# Side-chain changes in a minibinder against a YopX domain protein

Target, a YopX protein domain-containing protein from Campylobacter concisus: MKFENFYKNVKTSKYFDKDSFIGQIVLNGIWYDDKYWRLEKDLLEIYDTYKCEVKIPRELFAGIVSILDVLIMYSTQELIFEKKSIKRPYLSLEFDPKERLEVISSYIFGIYDGDIRSVDFDYMEDL

Starting binder, 64 residues: MKKEKRKKFAKFLKKFWKKKRQIVKNLKKRPGLSKKQIKKIIRIIDVISTIILNLAIDLFLFPD

Backbone model:
Amino acid sequence: MKFENFYKNVKTSKYFDKDSFIGQIVLNGIWYDDKYWRLEKDLLEIYDTYKCEVKIPRELFAGIVSILDVLIMYSTQELIFEKKSIKRPYLSLEFDPKERLEVISSYIFGIYDGDIRSVDFDYMEDL
Amino acid sequence: MKKEKRKKFAKFLKKFWKKKRQIVKNLKKRPGLSKKQIKKIIRIIDVISTIILNLAIDLFLFPD
């Protein structure tokens, strides 16, 4: 299934998975870095697929909005961050993971011009 | 989808989420509410938020 990890993170999707990144935030308030990377990878693939298109499917658009809406709610709450890889600087004071997803979403929504790949993300972990 | 409609939707989202954050912040300041009661109210807010966001998507971006 294309964008499998994306759909596992959308609360209203029939593929919603309690073990996904969003699933664990909603269920336990825990940020798992490995699950975040799987979601981000699919978001970047959505961008690549639709960056030159006039239309993006409503389901993908609504799903991204749903993910961001969850993160807004839990960014004002106590989150427990689980470190799964020392190569991921999300526990760094310099970069807010929520801000990273907002930037990616802005490119997908076509708000920002240019190529998202030109943005200096400190690292990308291979999965 | 036209770039101007996407920008209008982005403005709506920023305002909507700012207001939602303020509502939740004020809720947590209320004396006499337990953590369980606050969590229940937040679930209700999330249901309403989902309805509003889906209406906004349809009205701004997919009017057909």

The binder's two helices lay against a helical target surface, where Phe61, Ala62, Val65, Leu68, Ile72, Met73 and Phe109 offered nonpolar contacts beside charged Arg58 and Asp69. Target loops, including Val54 to Pro57 and Gly110 to Asp113, bordered the site.

All structures and outcomes here came from computation, not from an assay. Each candidate carried two binder changes and was compared with the template, the best design up to that point.

## Asp46→Trp and Ser49→Lys

In helix 2, Asp46 lay near the like charge of target Asp69, to which Ser49 hydrogen-bonded. Replacing both brought a large predicted loss. No reliable binding arrangement emerged, perhaps because the bigger side chains crowded Asp69.

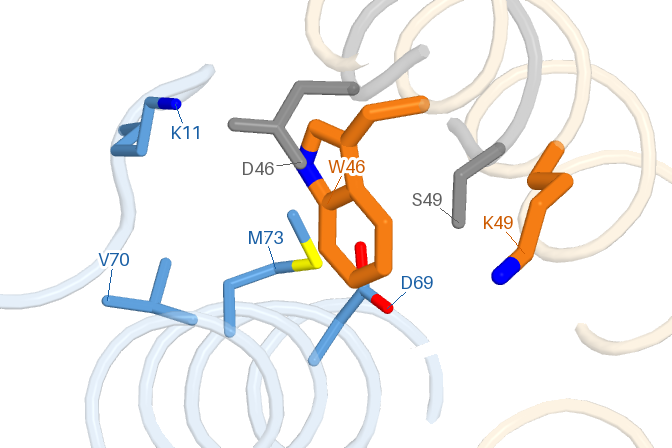
Asp46→Trp and Ser49→Lys overlaid on the template's pose near target Asp69 and Met73, with old side chains gray, new ones orange and target residues blue. The close-ups each come from a single predicted structure, whose polar contacts are dashed; only those that persist from model to model count as bonds in the text.

## Ala10→Lys and Asp58→Glu

Ala10, in helix 1, rested against target Ile111, and Asp58, in helix 2, formed a salt bridge with target Arg58. Predicted affinity was much lower. Lys10 added a hydrogen bond to target Ser106 and Glu58 kept the bridge, but binder Ser49 and Asn54 lost their hydrogen bonds. The longer side chains may have unsettled helix 2.

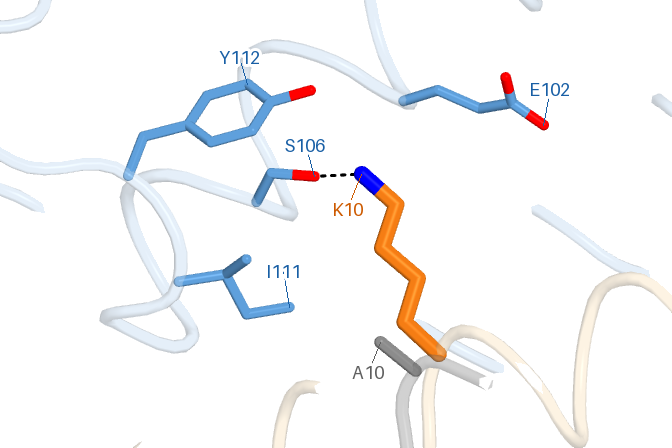
Ala10→Lys with target Ser106 and Ile111.

## Lys3→Leu and Asp46→Leu

Lys3, early in helix 1, paired with target Asp113, while Asp46 faced target Asp69. These changes were predicted to be harmful. Leu46 met target Met73, but Leu3 only grazed the target loop. Losing the salt bridge probably outweighed any relief from repulsion.

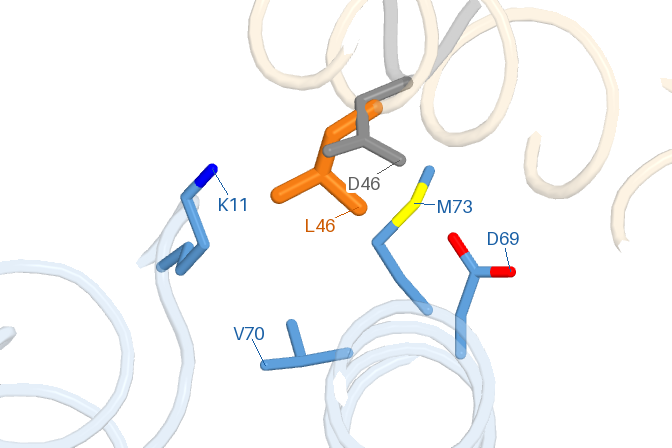
Asp46→Leu with target Asp69 and Met73.

## Arg21→Lys and Phe62→Tyr

Arg21, in helix 1, touched target Ile72 near the like-charged target Lys98. Phe62, in the binder's tail, leaned on target Arg58. The result was a predicted gain, and this candidate became the template.

Lys21 added contact with target Thr76. Tyr62 spread across target Lys55, Arg58 and Phe61 and hydrogen-bonded to the Ile56 backbone. A ring bearing a hydroxyl plausibly suited this partly polar edge, although either change could have contributed.

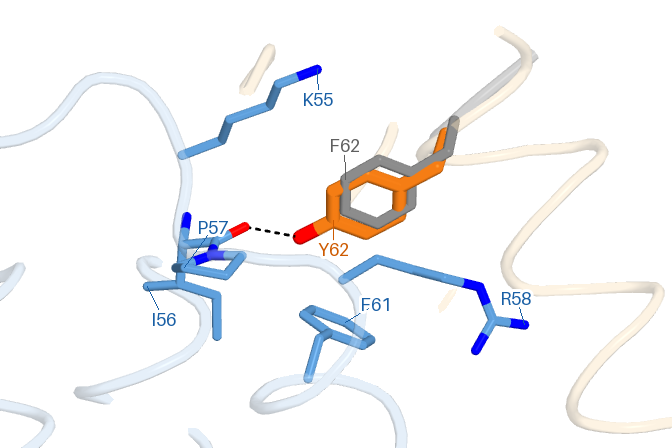
Phe62→Tyr with target Lys55, Ile56, Arg58 and Phe61.

## Lys21→Arg and Ile57→Arg

Lys21 contacted target Ile72 and Thr76, and Ile57, in helix 2, nestled among target Arg58, Phe61, Ala62 and Val65. The pair was computed to be strongly unfavorable, and the complex became uncertain. Because the starting design had tolerated Arg21, the likelier cause was Arg57, a long, charged residue in a snug, largely nonpolar spot.

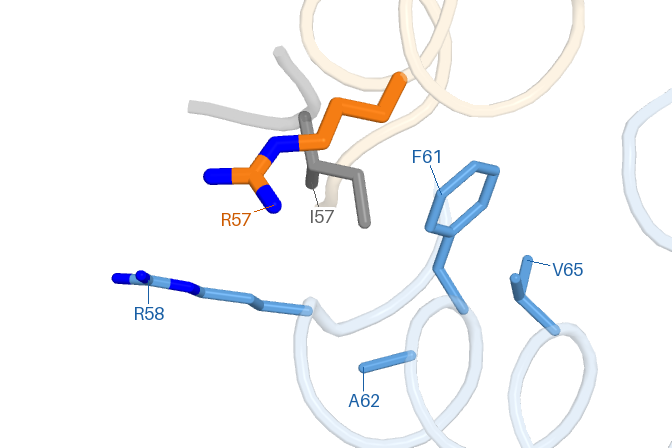
Ile57→Arg with target Arg58, Phe61, Ala62 and Val65.

## Arg6→Leu and Ile57→Tyr

Arg6, in helix 1, hydrogen-bonded to the backbone of target Phe109 and lay against Phe109 and Gly110. Ile57 filled its spot beside target Ala62. Predicted affinity fell sharply, with no dependable placement of the binder. Leucine's side chain cannot donate a hydrogen bond, and tyrosine may have been too bulky.

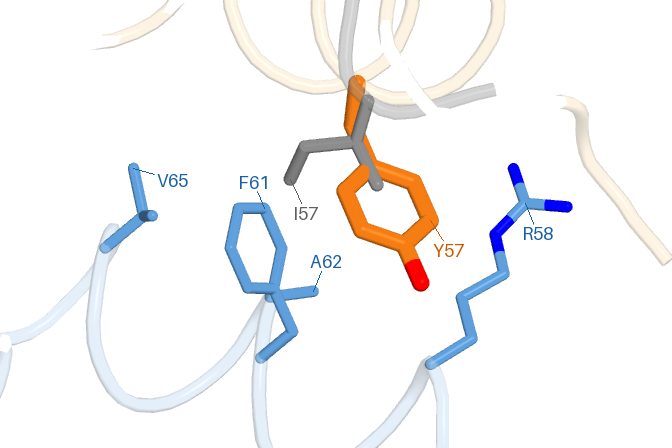
Ile57→Tyr with target Arg58, Phe61, Ala62 and Val65.

## Leu53→Lys and Asp58→Glu

Leu53, in helix 2, covered target Val65 and Asp69, and Asp58 paired with target Arg58. A large predicted loss followed, and the binding mode was unresolved. Lysine may have been a poor cover for Val65, though Glu58 had already appeared in another heavy loss.

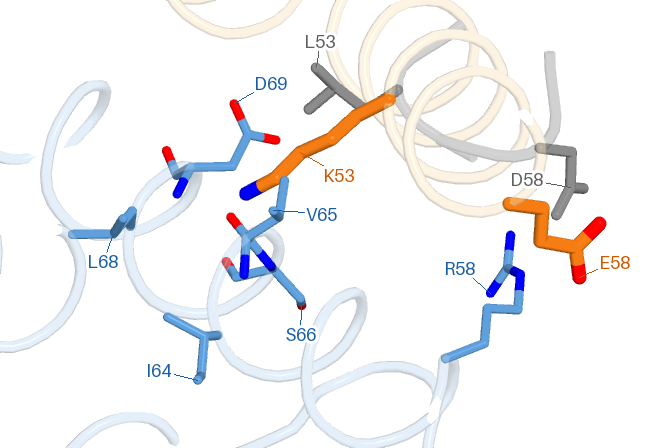
Leu53→Lys and Asp58→Glu overlaid on the template's pose near target Arg58, Val65 and Asp69.

## Met1→Ala and Tyr62→Leu

At the binder's ends, Met1 touched target Phe61 and made a backbone hydrogen bond with target Val54, while Tyr62 spanned the edge around target Ile56. Shrinking both was computed to be unfavorable. Neither replacement kept a stable contact, suggesting that one or both ends had helped secure the binder.

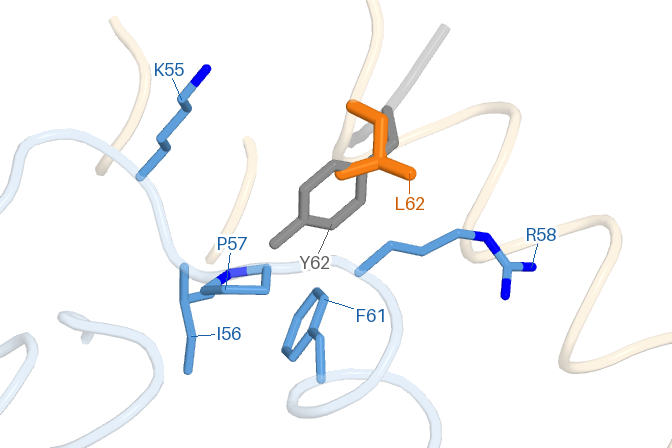
Tyr62→Leu with target Lys55, Ile56, Arg58 and Phe61.

## Arg6→Asp and Asp58→Ser

Arg6 bonded to the backbone of target Phe109, and Asp58 to the side chain of target Arg58. Predicted affinity was lower. Asp6 still touched Phe109 but lost the hydrogen bond, and Ser58 reduced a salt bridge to a hydrogen bond. Binder Phe9 also left target Val65. A new backbone hydrogen bond from binder Leu61 to target Lys55 apparently did not compensate.

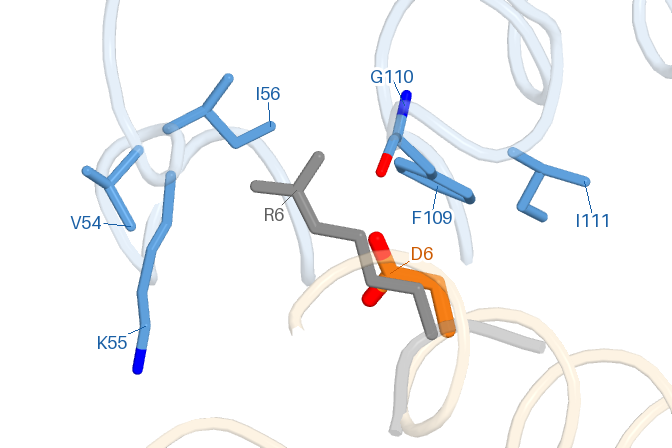
Arg6→Asp with target Phe109, Gly110 and Ile111.

## Asp46→Asn and Leu61→Ile

Asp46 still sat near target Asp69, and Leu61, ending helix 2, lay against target Phe61. These changes were predicted to be helpful, and both entered the template.

Asn46 only brushed target Met73, and Ile61 kept the Phe61 contact. Removing a repulsive charge without adding bulk was a plausible benefit, but a better fit by isoleucine could not be excluded.

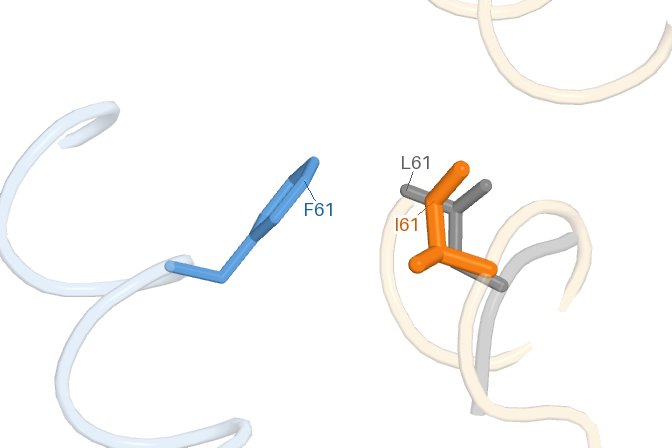
Leu61→Ile with target Phe61.

## Gln37→Glu and Thr50→Asp

In helix 2, Gln37 had no lasting target contact, and Thr50 skimmed target Thr12. The changes were predicted to be harmless, without improving on the template, which was kept. Glu37 stayed off the interface, while Asp50 approached the like charge of target Asp69 and binder Ser49 lost its hydrogen bond there. The contacts did not explain why this cost so little.

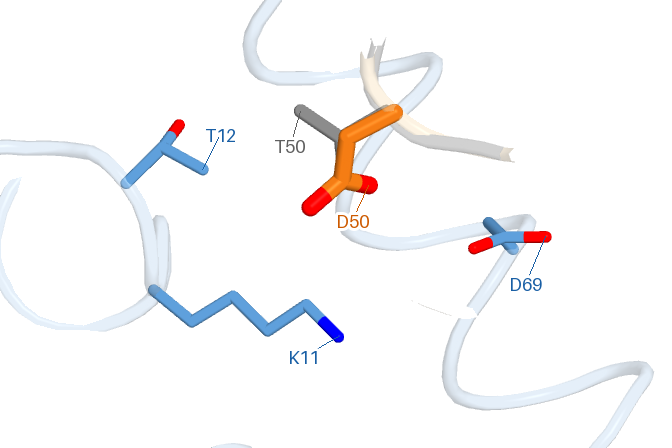
Thr50→Asp with target Lys11, Thr12 and Asp69.

## Lys2→Glu and Ala10→Val

Lys2, near the N-terminus, made no consistent target contact, and Ala10 now only grazed target Ile111. Predicted affinity was about the same, so neither change was retained. Glu2 brushed target Val54 and Lys55, Val10 pressed against Ile111, and binder Ile61 gained a backbone hydrogen bond to Lys55. These additions were perhaps too peripheral to matter.

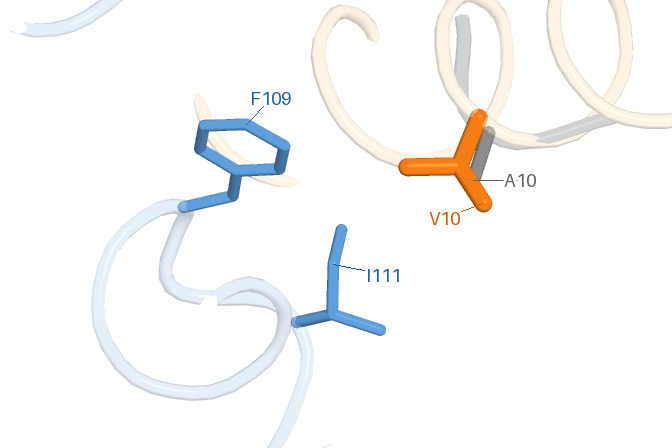
Ala10→Val with target Phe109 and Ile111.

## Arg6→Met and Asn54→Arg

Arg6 held the backbone of target Phe109, and Asn54, in helix 2, hydrogen-bonded to target Arg58 through both backbone and side chain. The outcome was a predicted loss. The binder shifted: Met6 met target Phe61, Phe109 and Tyr112, Arg54 reached target Thr12, and binder Ile57 left Arg58. The new packing seemingly could not replace the hydrogen bonds.

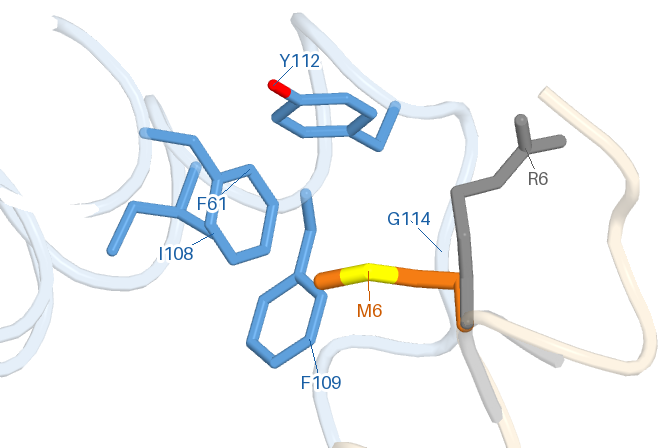
Arg6→Met with target Phe61, Phe109 and Tyr112, the template overlaid on the new pose.

## Trp17→Tyr and Asn54→Phe

Trp17, in helix 1, lay across target Leu68, Asp69 and Ile72 and hydrogen-bonded to Asp69, while Asn54 held target Arg58. This candidate was computed to be highly unfavorable, with no trustworthy docking position. Tyrosine may not have matched the indole's breadth and bonding geometry, and phenylalanine lacks asparagine's polar amide.

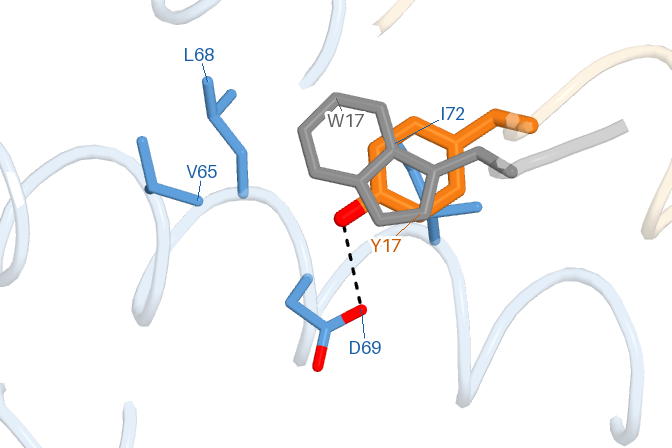
Trp17→Tyr with target Val65, Leu68, Asp69 and Ile72.

## Arg6→Phe and Leu53→Arg

Arg6 bonded to target Phe109, and Leu53 sat over target Val65 and Asp69. The changes were predicted to be very harmful, leaving the binder's position in doubt. Phe6 could offer no side-chain hydrogen bond, and Arg53, like lysine earlier, probably put charge where nonpolar packing fitted better.

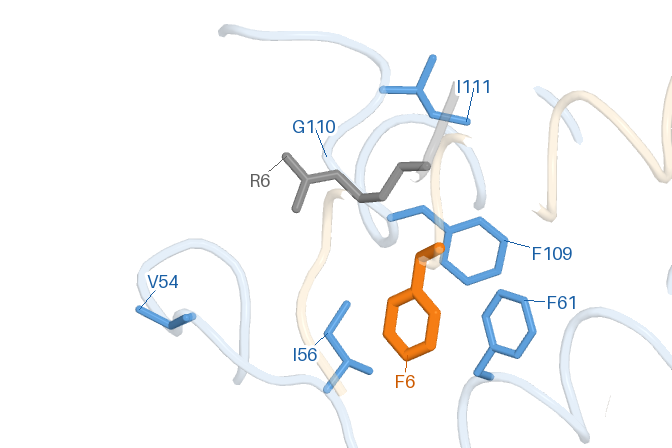
Arg6→Phe with target Phe61, Phe109 and Gly110.

## Lys3→Glu and Ile61→Leu

Lys3 formed its salt bridge with target Asp113, and Ile61 touched target Phe61. Predicted affinity dropped. Leu61 preserved its contact, whereas Glu3 set a negative charge beside Asp113. Repulsion was the likelier cause, though the return to leucine may have contributed.

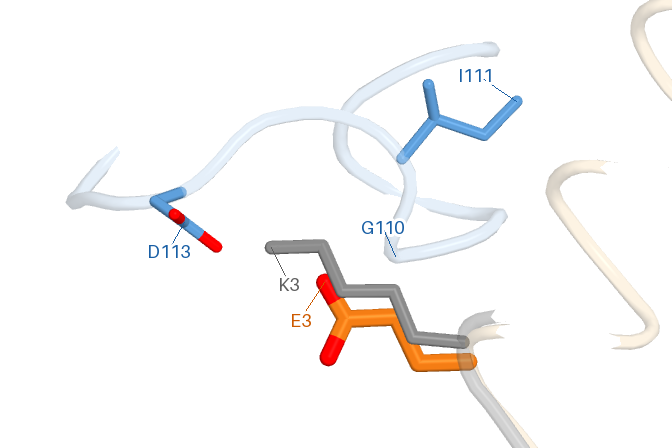
Lys3→Glu with target Gly110, Ile111 and Asp113.

## The final design

The best design combined Arg21→Lys, Asp46→Asn, Leu61→Ile and Phe62→Tyr. It had a confidently modelled interface and higher predicted affinity than the start.

Final sequence: MKKEKRKKFAKFLKKFWKKKKQIVKNLKKRPGLSKKQIKKIIRIINVISTIILNLAIDLFIYPD

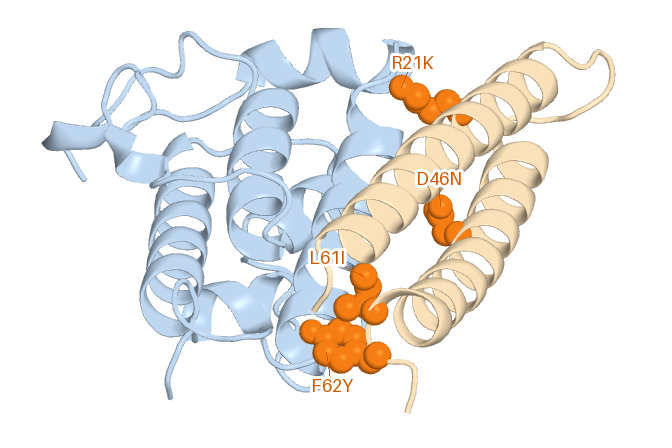
The final complex, target pale blue and binder pale orange, with changed side chains as orange spheres.

## What this target wants

Because changes came in pairs, these preferences are inferences. The predictions favor a nonpolar center, with binder Leu53 and Ile57 over target Val65 and Ala62, binder Phe9 and Ile61 against target Phe61, and the broad ring of binder Trp17 across target Leu68 and Ile72.

Around that center, they favor matched polar partners. Binder Trp17, Lys20 and Ser49 engaged target Asp69, with small, neutral Asn46 nearby. Binder Asn54 and Asp58 held target Arg58, and Lys3 paired with target Asp113. Binder Arg6 and Tyr62 bonded to the target backbone at Phe109 and Ile56, and Lys21 lay on target Ile72.

The predictions argue against long cationic residues at binder positions 53 and 57, added bulk at 46, 49, 54, 57 and 58, and giving up the positive side chains at 3 and 6.